Q: The target is the FAD assembly factor SdhE from Pseudomonadota: MTGDAELETRRKRLLYRSVYRGNKENDILLGQFAQAHIEGFGALELDQYERLLNTSDNDIFDWITGKADVPPEADTPVLRQLLAFKVRF

The starting binder is a nanobody, numbered sequentially along its chain: EVKLVESGGGLVQPGGSLRLSCAASGSDSRLYLMGWYRQTPGKQRDLVADITSSGSTEYGDSVKGRFTISRDNTKNTVYLQMNSLKPEDTAVYYCYGRRGVFNEYWGQGTQVTVSS

The two are predicted to dock like this:
Amino acid sequence: MTGDAELETRRKRLLYRSVYRGNKENDILLGQFAQAHIEGFGALELDQYERLLNTSDNDIFDWITGKADVPPEADTPVLRQLLAFKVRF
Amino acid sequence: EVKLVESGGGLVQPGGSLRLSCAASGSDSRLYLMGWYRQTPGKQRDLVADITSSGSTEYGDSVKGRFTISRDNTKNTVYLQMNSLKPEDTAVYYCYGRRGVFNEYWGQGTQVTVSS
């Protein structure tokens, strides 16, 4: 599998993971965000996004609602983009 | 509910400096993102600068190197130091903040005028 094909396979997998997490608010936000941004992600952004998706749903929910502070180690450019994203409901 | 209150605007000569402040007050006024947008008549609001609670910053291209954003998390206050001001910087400056995705706040705006 070539590097471009590997990146595209990874984008499809992470898009799937964004939509099917089982938390309504996270699914809507992450699904819309991934649909809008993931085709523009290179390897670095995919690494940051995969780390975010490996984070518990409770932590993500607490950050997107502002219930908990984002720790410095999680404050990546991809997370900043997510928290600035204008979701449609 | 969070309220954003700006201060520090005014009239200044080209090459001069101003410092804007914006304080967040109200229940649970801790914000992840705070910053500034500016607007001239007939145009959309443009990002000037923003800063996260961990100190990560972003600047609009036209202000890089001249403006510096900072924040004091203990006071829930963001500051914008504007140096080497140009007539093109004349605008209404709006404080902006987000607690998370769903909680977006705007200040009332403060006028900055750069003119001889």
């Amino acid at each position: 599998m070539t590097g471009d094909a590997e990146l595209e396979t990874r984008r499809k997998r992470l898009l799937y993971r964004s939509v099917y997490r089982g938390n309504k608010e996270n699914d809507i936000l992450l699904g819309q965000f991934a649909q809008a941004h993931i085709e523009g992600f290179g390897a670095l952004e995919l690494d940051q996004y995969e780390r975010l998706l490996n984070t518990s749903d409770n932590d993500i929910f607490d950050w997107i609602t502002g219930k908990a502070d984002v720790p410095p180690e999680a404050d990546t450019p991809v997370l900043r983009q997510l928290l600035a994203f204008k979701v449609r409901f | 509910e969070v309220k954003l209150v700006e201060s520090g605007g005014g009239l200044v000569q080209p090459g001069g400096s101003l410092r804007l402040s914006c304080a967040a007050s109200g229940s649970d006024s801790r914000l992840y993102l705070m910053g500034w947008y500016r607007q001239t008549p007939g145009k959309q609001r443009d990002l000037v600068a923003d800063i996260t609670s961990s100190g990560s910053t972003e600047y609009g291209d036209s202000v890089k190197g001249r403006f510096t954003i900072s924040r004091d998390n203990t006071k829930n206050t963001v500051y914008l130091q504007m140096n080497s001001l140009k007539p093109e910087d004349t605008a209404v400056y709006y404080c902006y903040g987000r607690r998370g995705v769903f909680n977006e706040y705007w200040g009332q705006g403060t006028q900055v005028t750069v003119s001889s």

A: All structures here are computed, and so is every gain, loss or tie in binding; none is measured.

Q: Should I prioritize E to W at position 104 when choosing binders to make?

A: No, predicted binding falls. The binder's E104, in CDR3, forms a salt bridge with the target's K86. Tryptophan cannot supply that negative charge, which may explain the loss, and the candidate has no reliable pose.

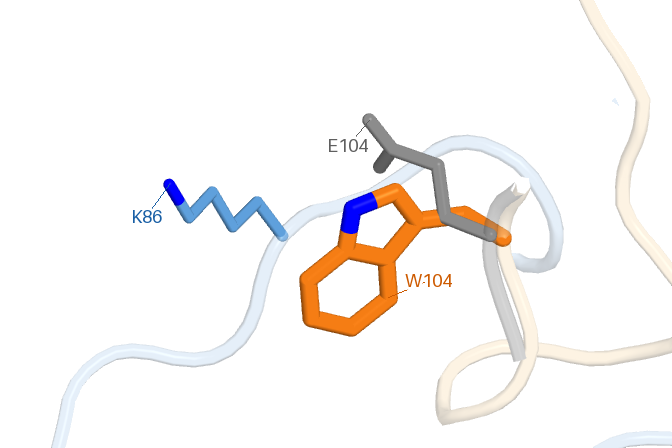
E to W at position 104 beside the target's K86, with the old side chain gray, the new one orange and target residues blue. Throughout, dashed lines are the polar contacts of just the one model drawn; the text goes by what most predictions agree on, which may be fewer bonds.

Q: True or false: Y to D at position 32 changes binding very little.

A: False; modelled binding deteriorates. In CDR1, Y32 rests against the target's V70, D75 and L83 and hydrogen-bonds to D75. The candidate's placement is uncertain, but aspartate removes the ring and would bring like charges together.

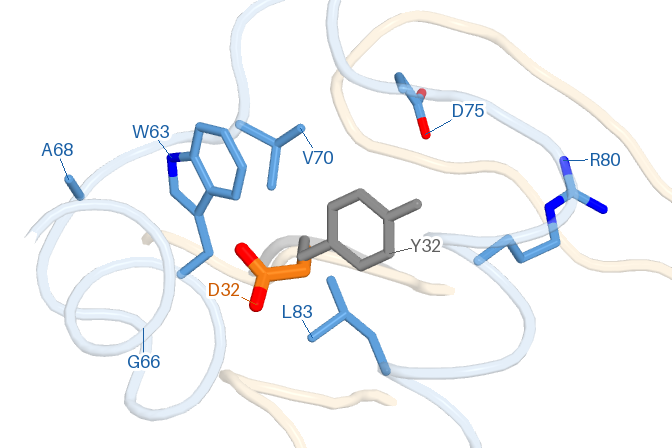
Y to D at position 32, overlaid on the earlier pose near the target's V70, D75 and L83.

Q: Does V to A at position 101 compromise recognition?

A: No, predicted recognition improves. This CDR3 residue keeps its backbone hydrogen bond to the target's I64 and its contact with L83, while trading packing on I64 for L29. The binder's R30 also settles against the target's D69. A smaller side chain may seat the loop better. This becomes the current lead.

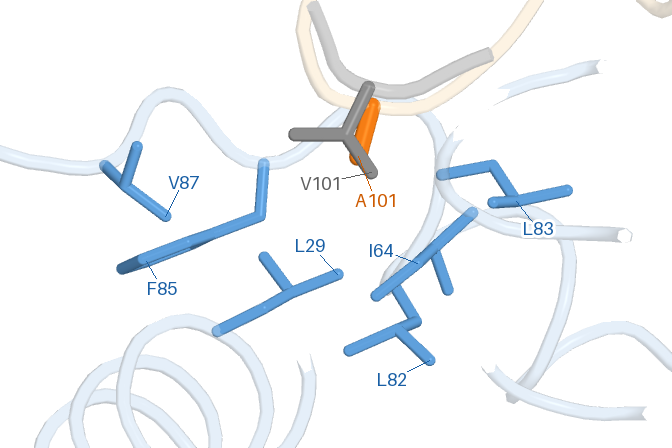
V to A at position 101, with the target's L29, I64 and L83.

Q: Verdict on S to D at position 54?

A: Strongly detrimental, by prediction. S54, in CDR2, touches the target's P72 and D75 and hydrogen-bonds to D75. No dependable pose emerges, but replacing a hydroxyl with a carboxylate there probably turns attraction into repulsion.

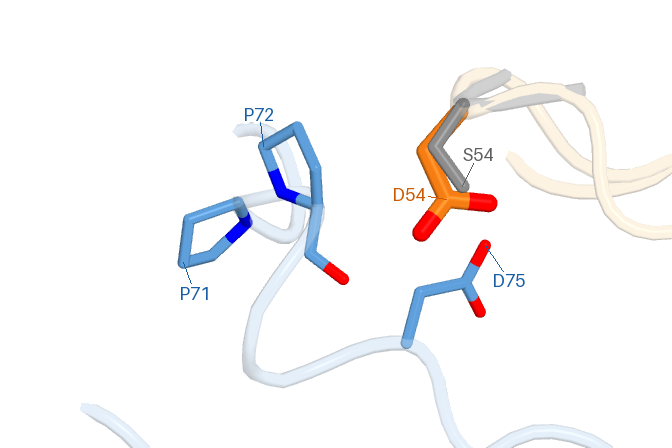
S to D at position 54, overlaid on the earlier pose beside the target's P71, P72 and D75.

Q: Does the candidate with S to D at position 56 outperform the current lead?

A: No, it is predicted to underperform. S56, also in CDR2, hydrogen-bonds to the target's R80. Aspartate could in principle pair with that arginine, but the target's acidic D75 is nearby too. With the pose unresolved, repulsion is only a guess.

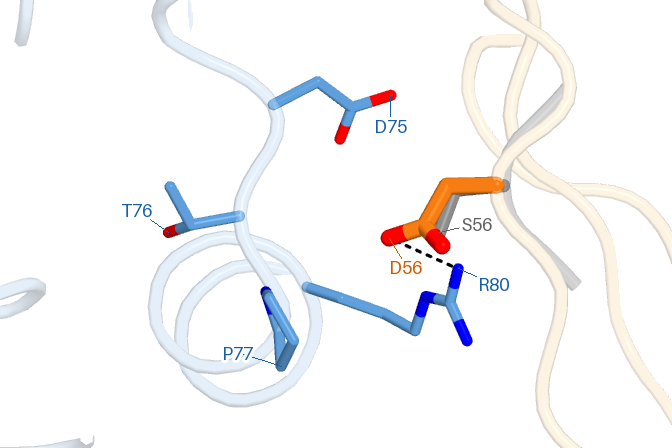
G-free view of S to D at position 56, with the target's D75, T76, P77 and R80.

Q: Should I prioritize G to E at position 100?

A: No, expected binding falls sharply. G100, in CDR3, only grazes the target's W63, I64, G66 and L83. The candidate cannot be placed with confidence; perhaps there is no room for a side chain, or the loop needs glycine's backbone freedom.

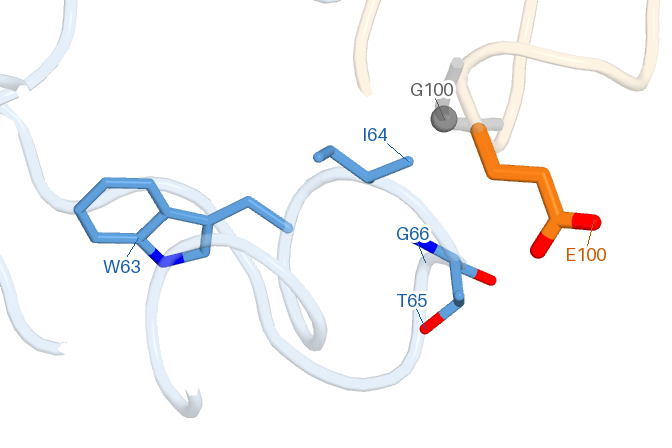
G to E at position 100, with the target's W63, I64, T65 and G66.

Q: True or false: Y to N at position 32 makes little difference.

A: False; predicted binding deteriorates greatly. In the current lead, Y32 lies against the target's V70, D75, R80 and L83. Asparagine gives no trustworthy pose. Since it is neutral, unwanted charge cannot be this position's only problem, and the ring's reach probably matters.

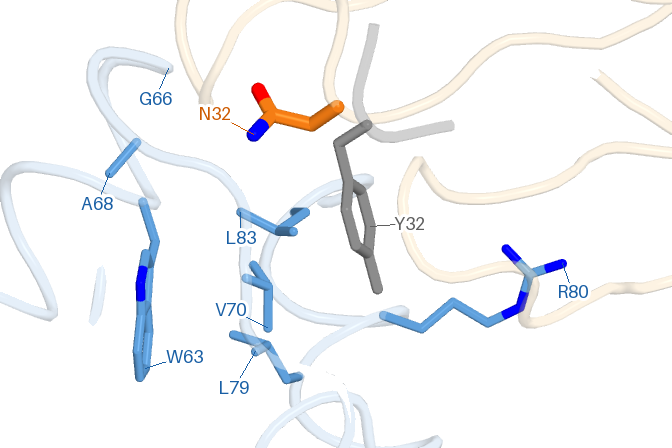
Y to N at position 32, with the target's V70, L79, R80 and L83.

Q: Does Y to F at position 32 compromise recognition?

A: Yes, according to the model, and the pose becomes uncertain. Phenylalanine keeps the ring but lacks the hydroxyl for hydrogen bonding to the target's D75. Together, the substitutions suggest that both parts of tyrosine contribute.

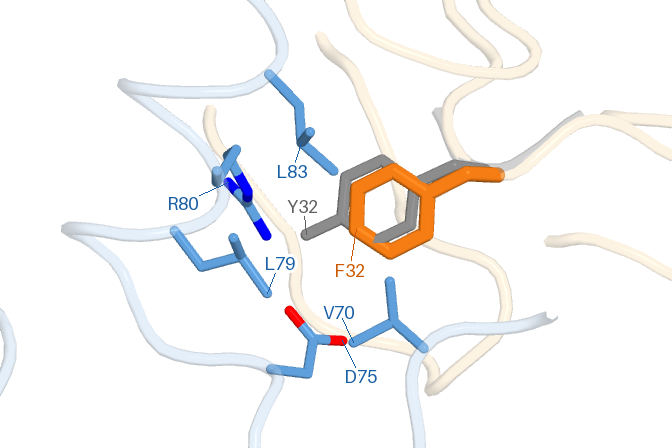
Y to F at position 32, with the target's V70, D75, R80 and L83.

Q: Verdict on R to I at position 99?

A: Detrimental, as computed. R99, in CDR3, leans on the target's G66, and isoleucine yields no convincing pose. That modest contact does little to explain the drop.

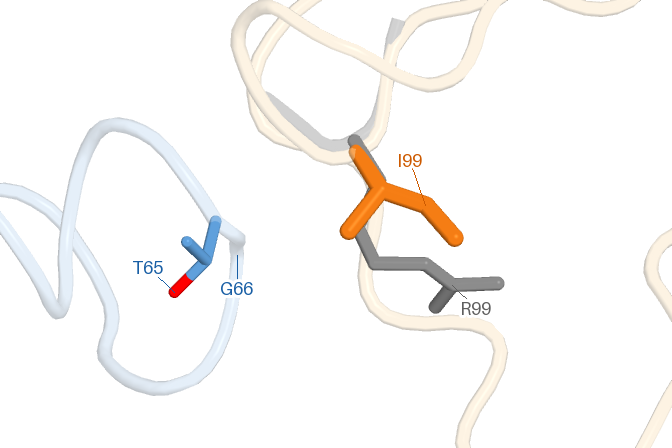
R to I at position 99, with the target's T65 and G66.

Q: Does D to G at position 50 outperform the current lead?

A: No, it underperforms in the prediction. D50, in CDR2, makes a salt bridge with the target's R80. Glycine leaves the pose in doubt, plausibly because it removes that charge pairing and loosens the backbone.

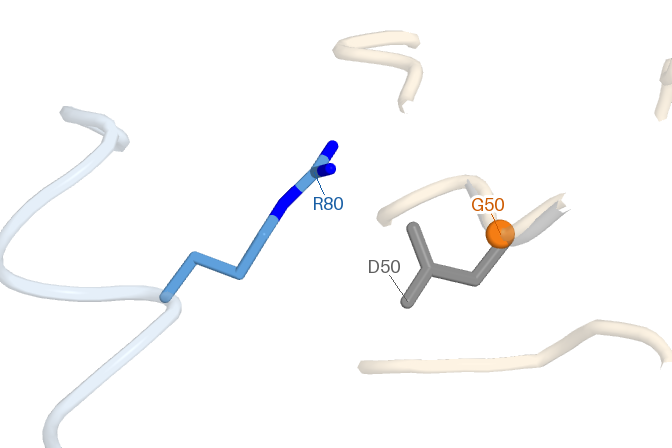
D to G at position 50, overlaid on the earlier pose beside the target's R80.

Q: Should I prioritize R to E at position 98?

A: No, modelled binding falls. R98, in CDR3, packs against the target's L83 and A84 and hydrogen-bonds to the L83 backbone. Although the target's K86 is close, reversing the charge gives no secure pose. A carboxylate may suit those nonpolar neighbours poorly.

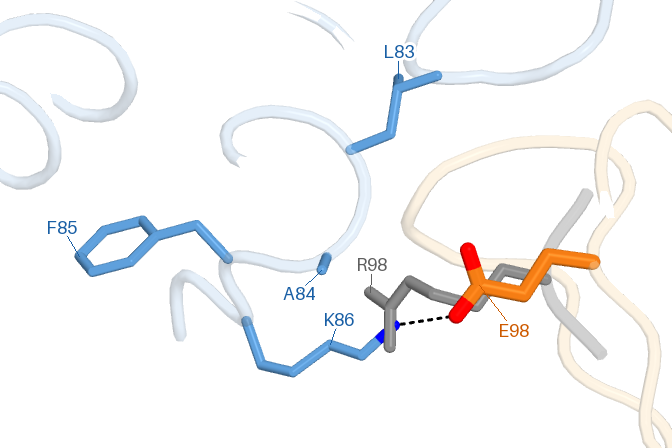
R to E at position 98, with the target's L83, A84 and K86.

Q: True or false: R to L at position 98 changes binding very little.

A: False; predicted binding improves. Leucine gives up the hydrogen bond but still packs against the target's L83 and A84, and removes a positive charge near K86. The binder's Y96 gains a hydrogen bond to K86 and its L33 meets the target's R80, while its R30 and S56 lose hydrogen bonds involving backbone atoms. Nonpolar packing seems more useful here than either charge. This is now the current lead.

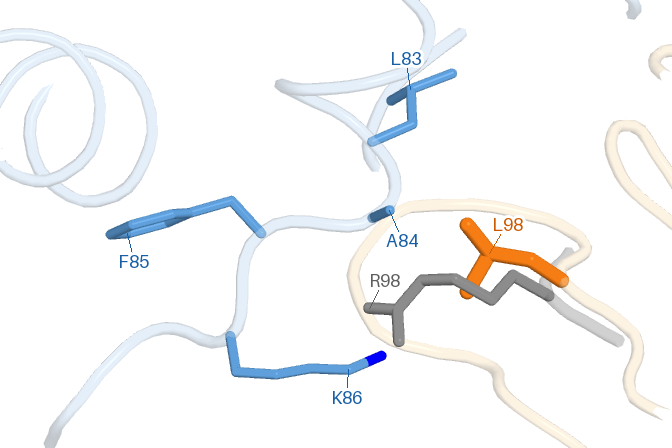
R to L at position 98, with the target's L83, A84, F85 and K86.

Q: Does E to D at position 58 compromise recognition?

A: No, computed recognition is about the same. The shorter acid in CDR2 keeps the salt bridge to the target's R80 and adds packing there, while the binder's L33 loses touch with R80. Either acid appears adequate, so the current lead keeps E58.

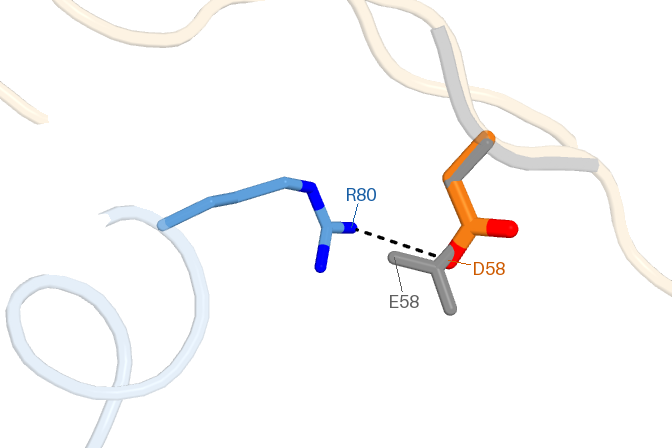
E to D at position 58, with the target's R80.

Q: Verdict on S to I at position 56?

A: Strongly beneficial, by prediction. Serine's hydrogen bond to the target's R80 gives way to isoleucine packing across D75, T76 and P77. The binder's Y32 gains a hydrogen bond to the R80 backbone, and its E58 now rests on R80 without a salt bridge. The binder's L33 and A101 lose contact with the target's R80 and L29, respectively. Covering this patch with a nonpolar side chain apparently outweighs those losses, and the candidate becomes the current lead.

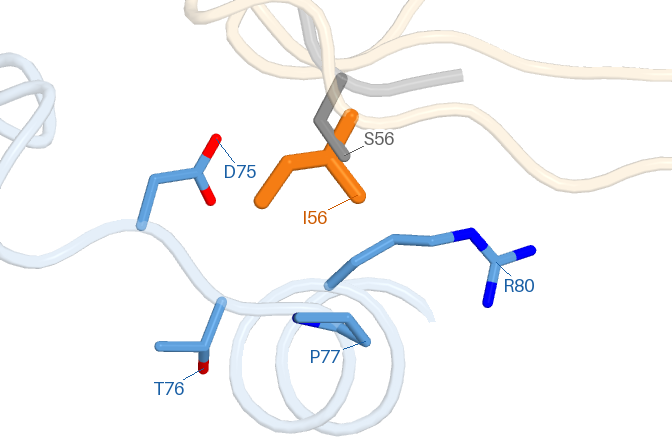
S to I at position 56, with the target's D75, T76, P77 and R80.

Q: Does G to I at position 100 outperform the current lead?

A: No, it is predicted to do far worse, with no credible pose. Glycine just brushes the target's stretch from W63 to G66. Charged and nonpolar replacements both fare badly, which points to space or backbone shape.

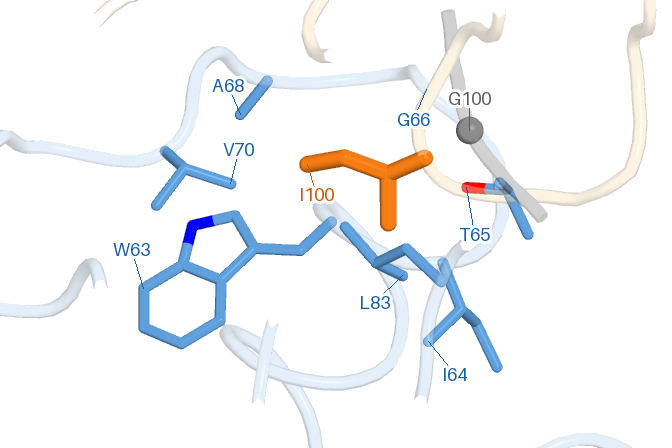
G to I at position 100, overlaid on the earlier pose near the target's W63, I64, T65 and G66.

Q: Should I prioritize S to D at position 54 in the current lead?

A: No, predicted binding falls here too. The binder shifts, and D54 leaves the target's P72 and D75 to form a salt bridge with R80. The binder's Y32 and L33 pick up the target's A84, and L33 also reaches K86. However, Y32 loses its V70 packing and D75 hydrogen bond, and the binder's R30 stops packing on the target's D69. The new contacts apparently do not repay those losses.

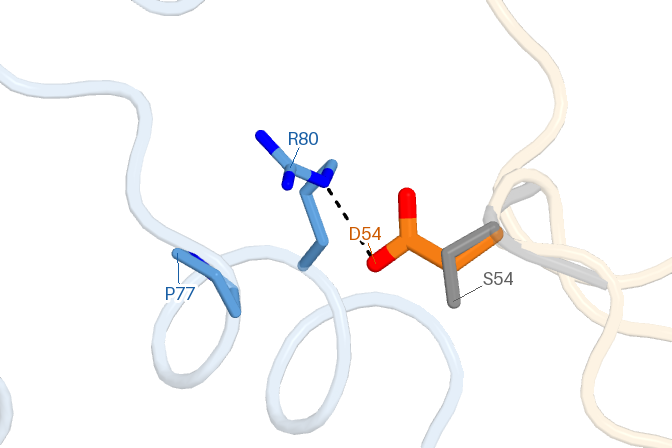
S to D at position 54, with the old binder overlaid on the new pose near the target's P77 and R80.

Q: Which design comes out best?

A: The one carrying V to A at position 101, R to L at position 98 and S to I at position 56. Its predicted binding is far better than the start's, and its interface is modelled with confidence.

Its sequence is: EVKLVESGGGLVQPGGSLRLSCAASGSDSRLYLMGWYRQTPGKQRDLVADITSSGITEYGDSVKGRFTISRDNTKNTVYLQMNSLKPEDTAVYYCYGLRGAFNEYWGQGTQVTVSS

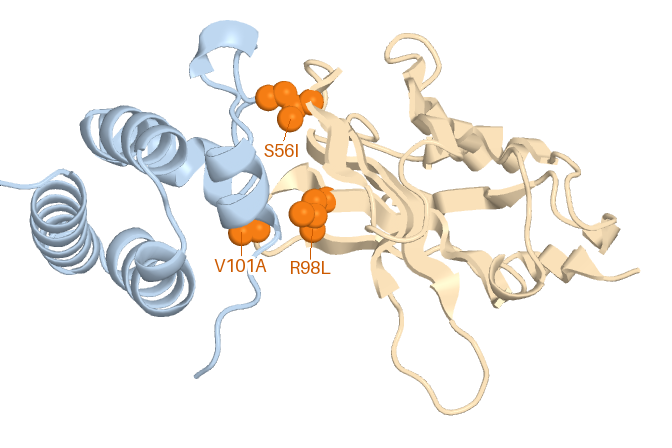
The final complex, with the target pale blue, the binder pale orange and the mutated side chains as orange spheres.

Q: What does this target want from a binder?

A: The predictions favor tyrosine at binder position 32, with its ring against the target's V70, R80 and L83 and a hydrogen bond to D75. The binder's T52 and S54 also hydrogen-bond to D75. Acids at binder positions 50 and 104 pair with the target's R80 and K86, and the binder's R30 pairs with D69, though it is never varied.

They also favor nonpolar side chains at the right spots: isoleucine at 56 over the target's D75 to P77, leucine at 98 against A84, and a small alanine at 101 beside L83. Position 58 accepts either acid, and arginine at 99 beats isoleucine.

The changes they disfavor are acids at binder positions 32, 54, 56 and 98, loss of the tyrosine's ring or hydroxyl, removal of the acids at 50 and 104, and bulk in place of G100.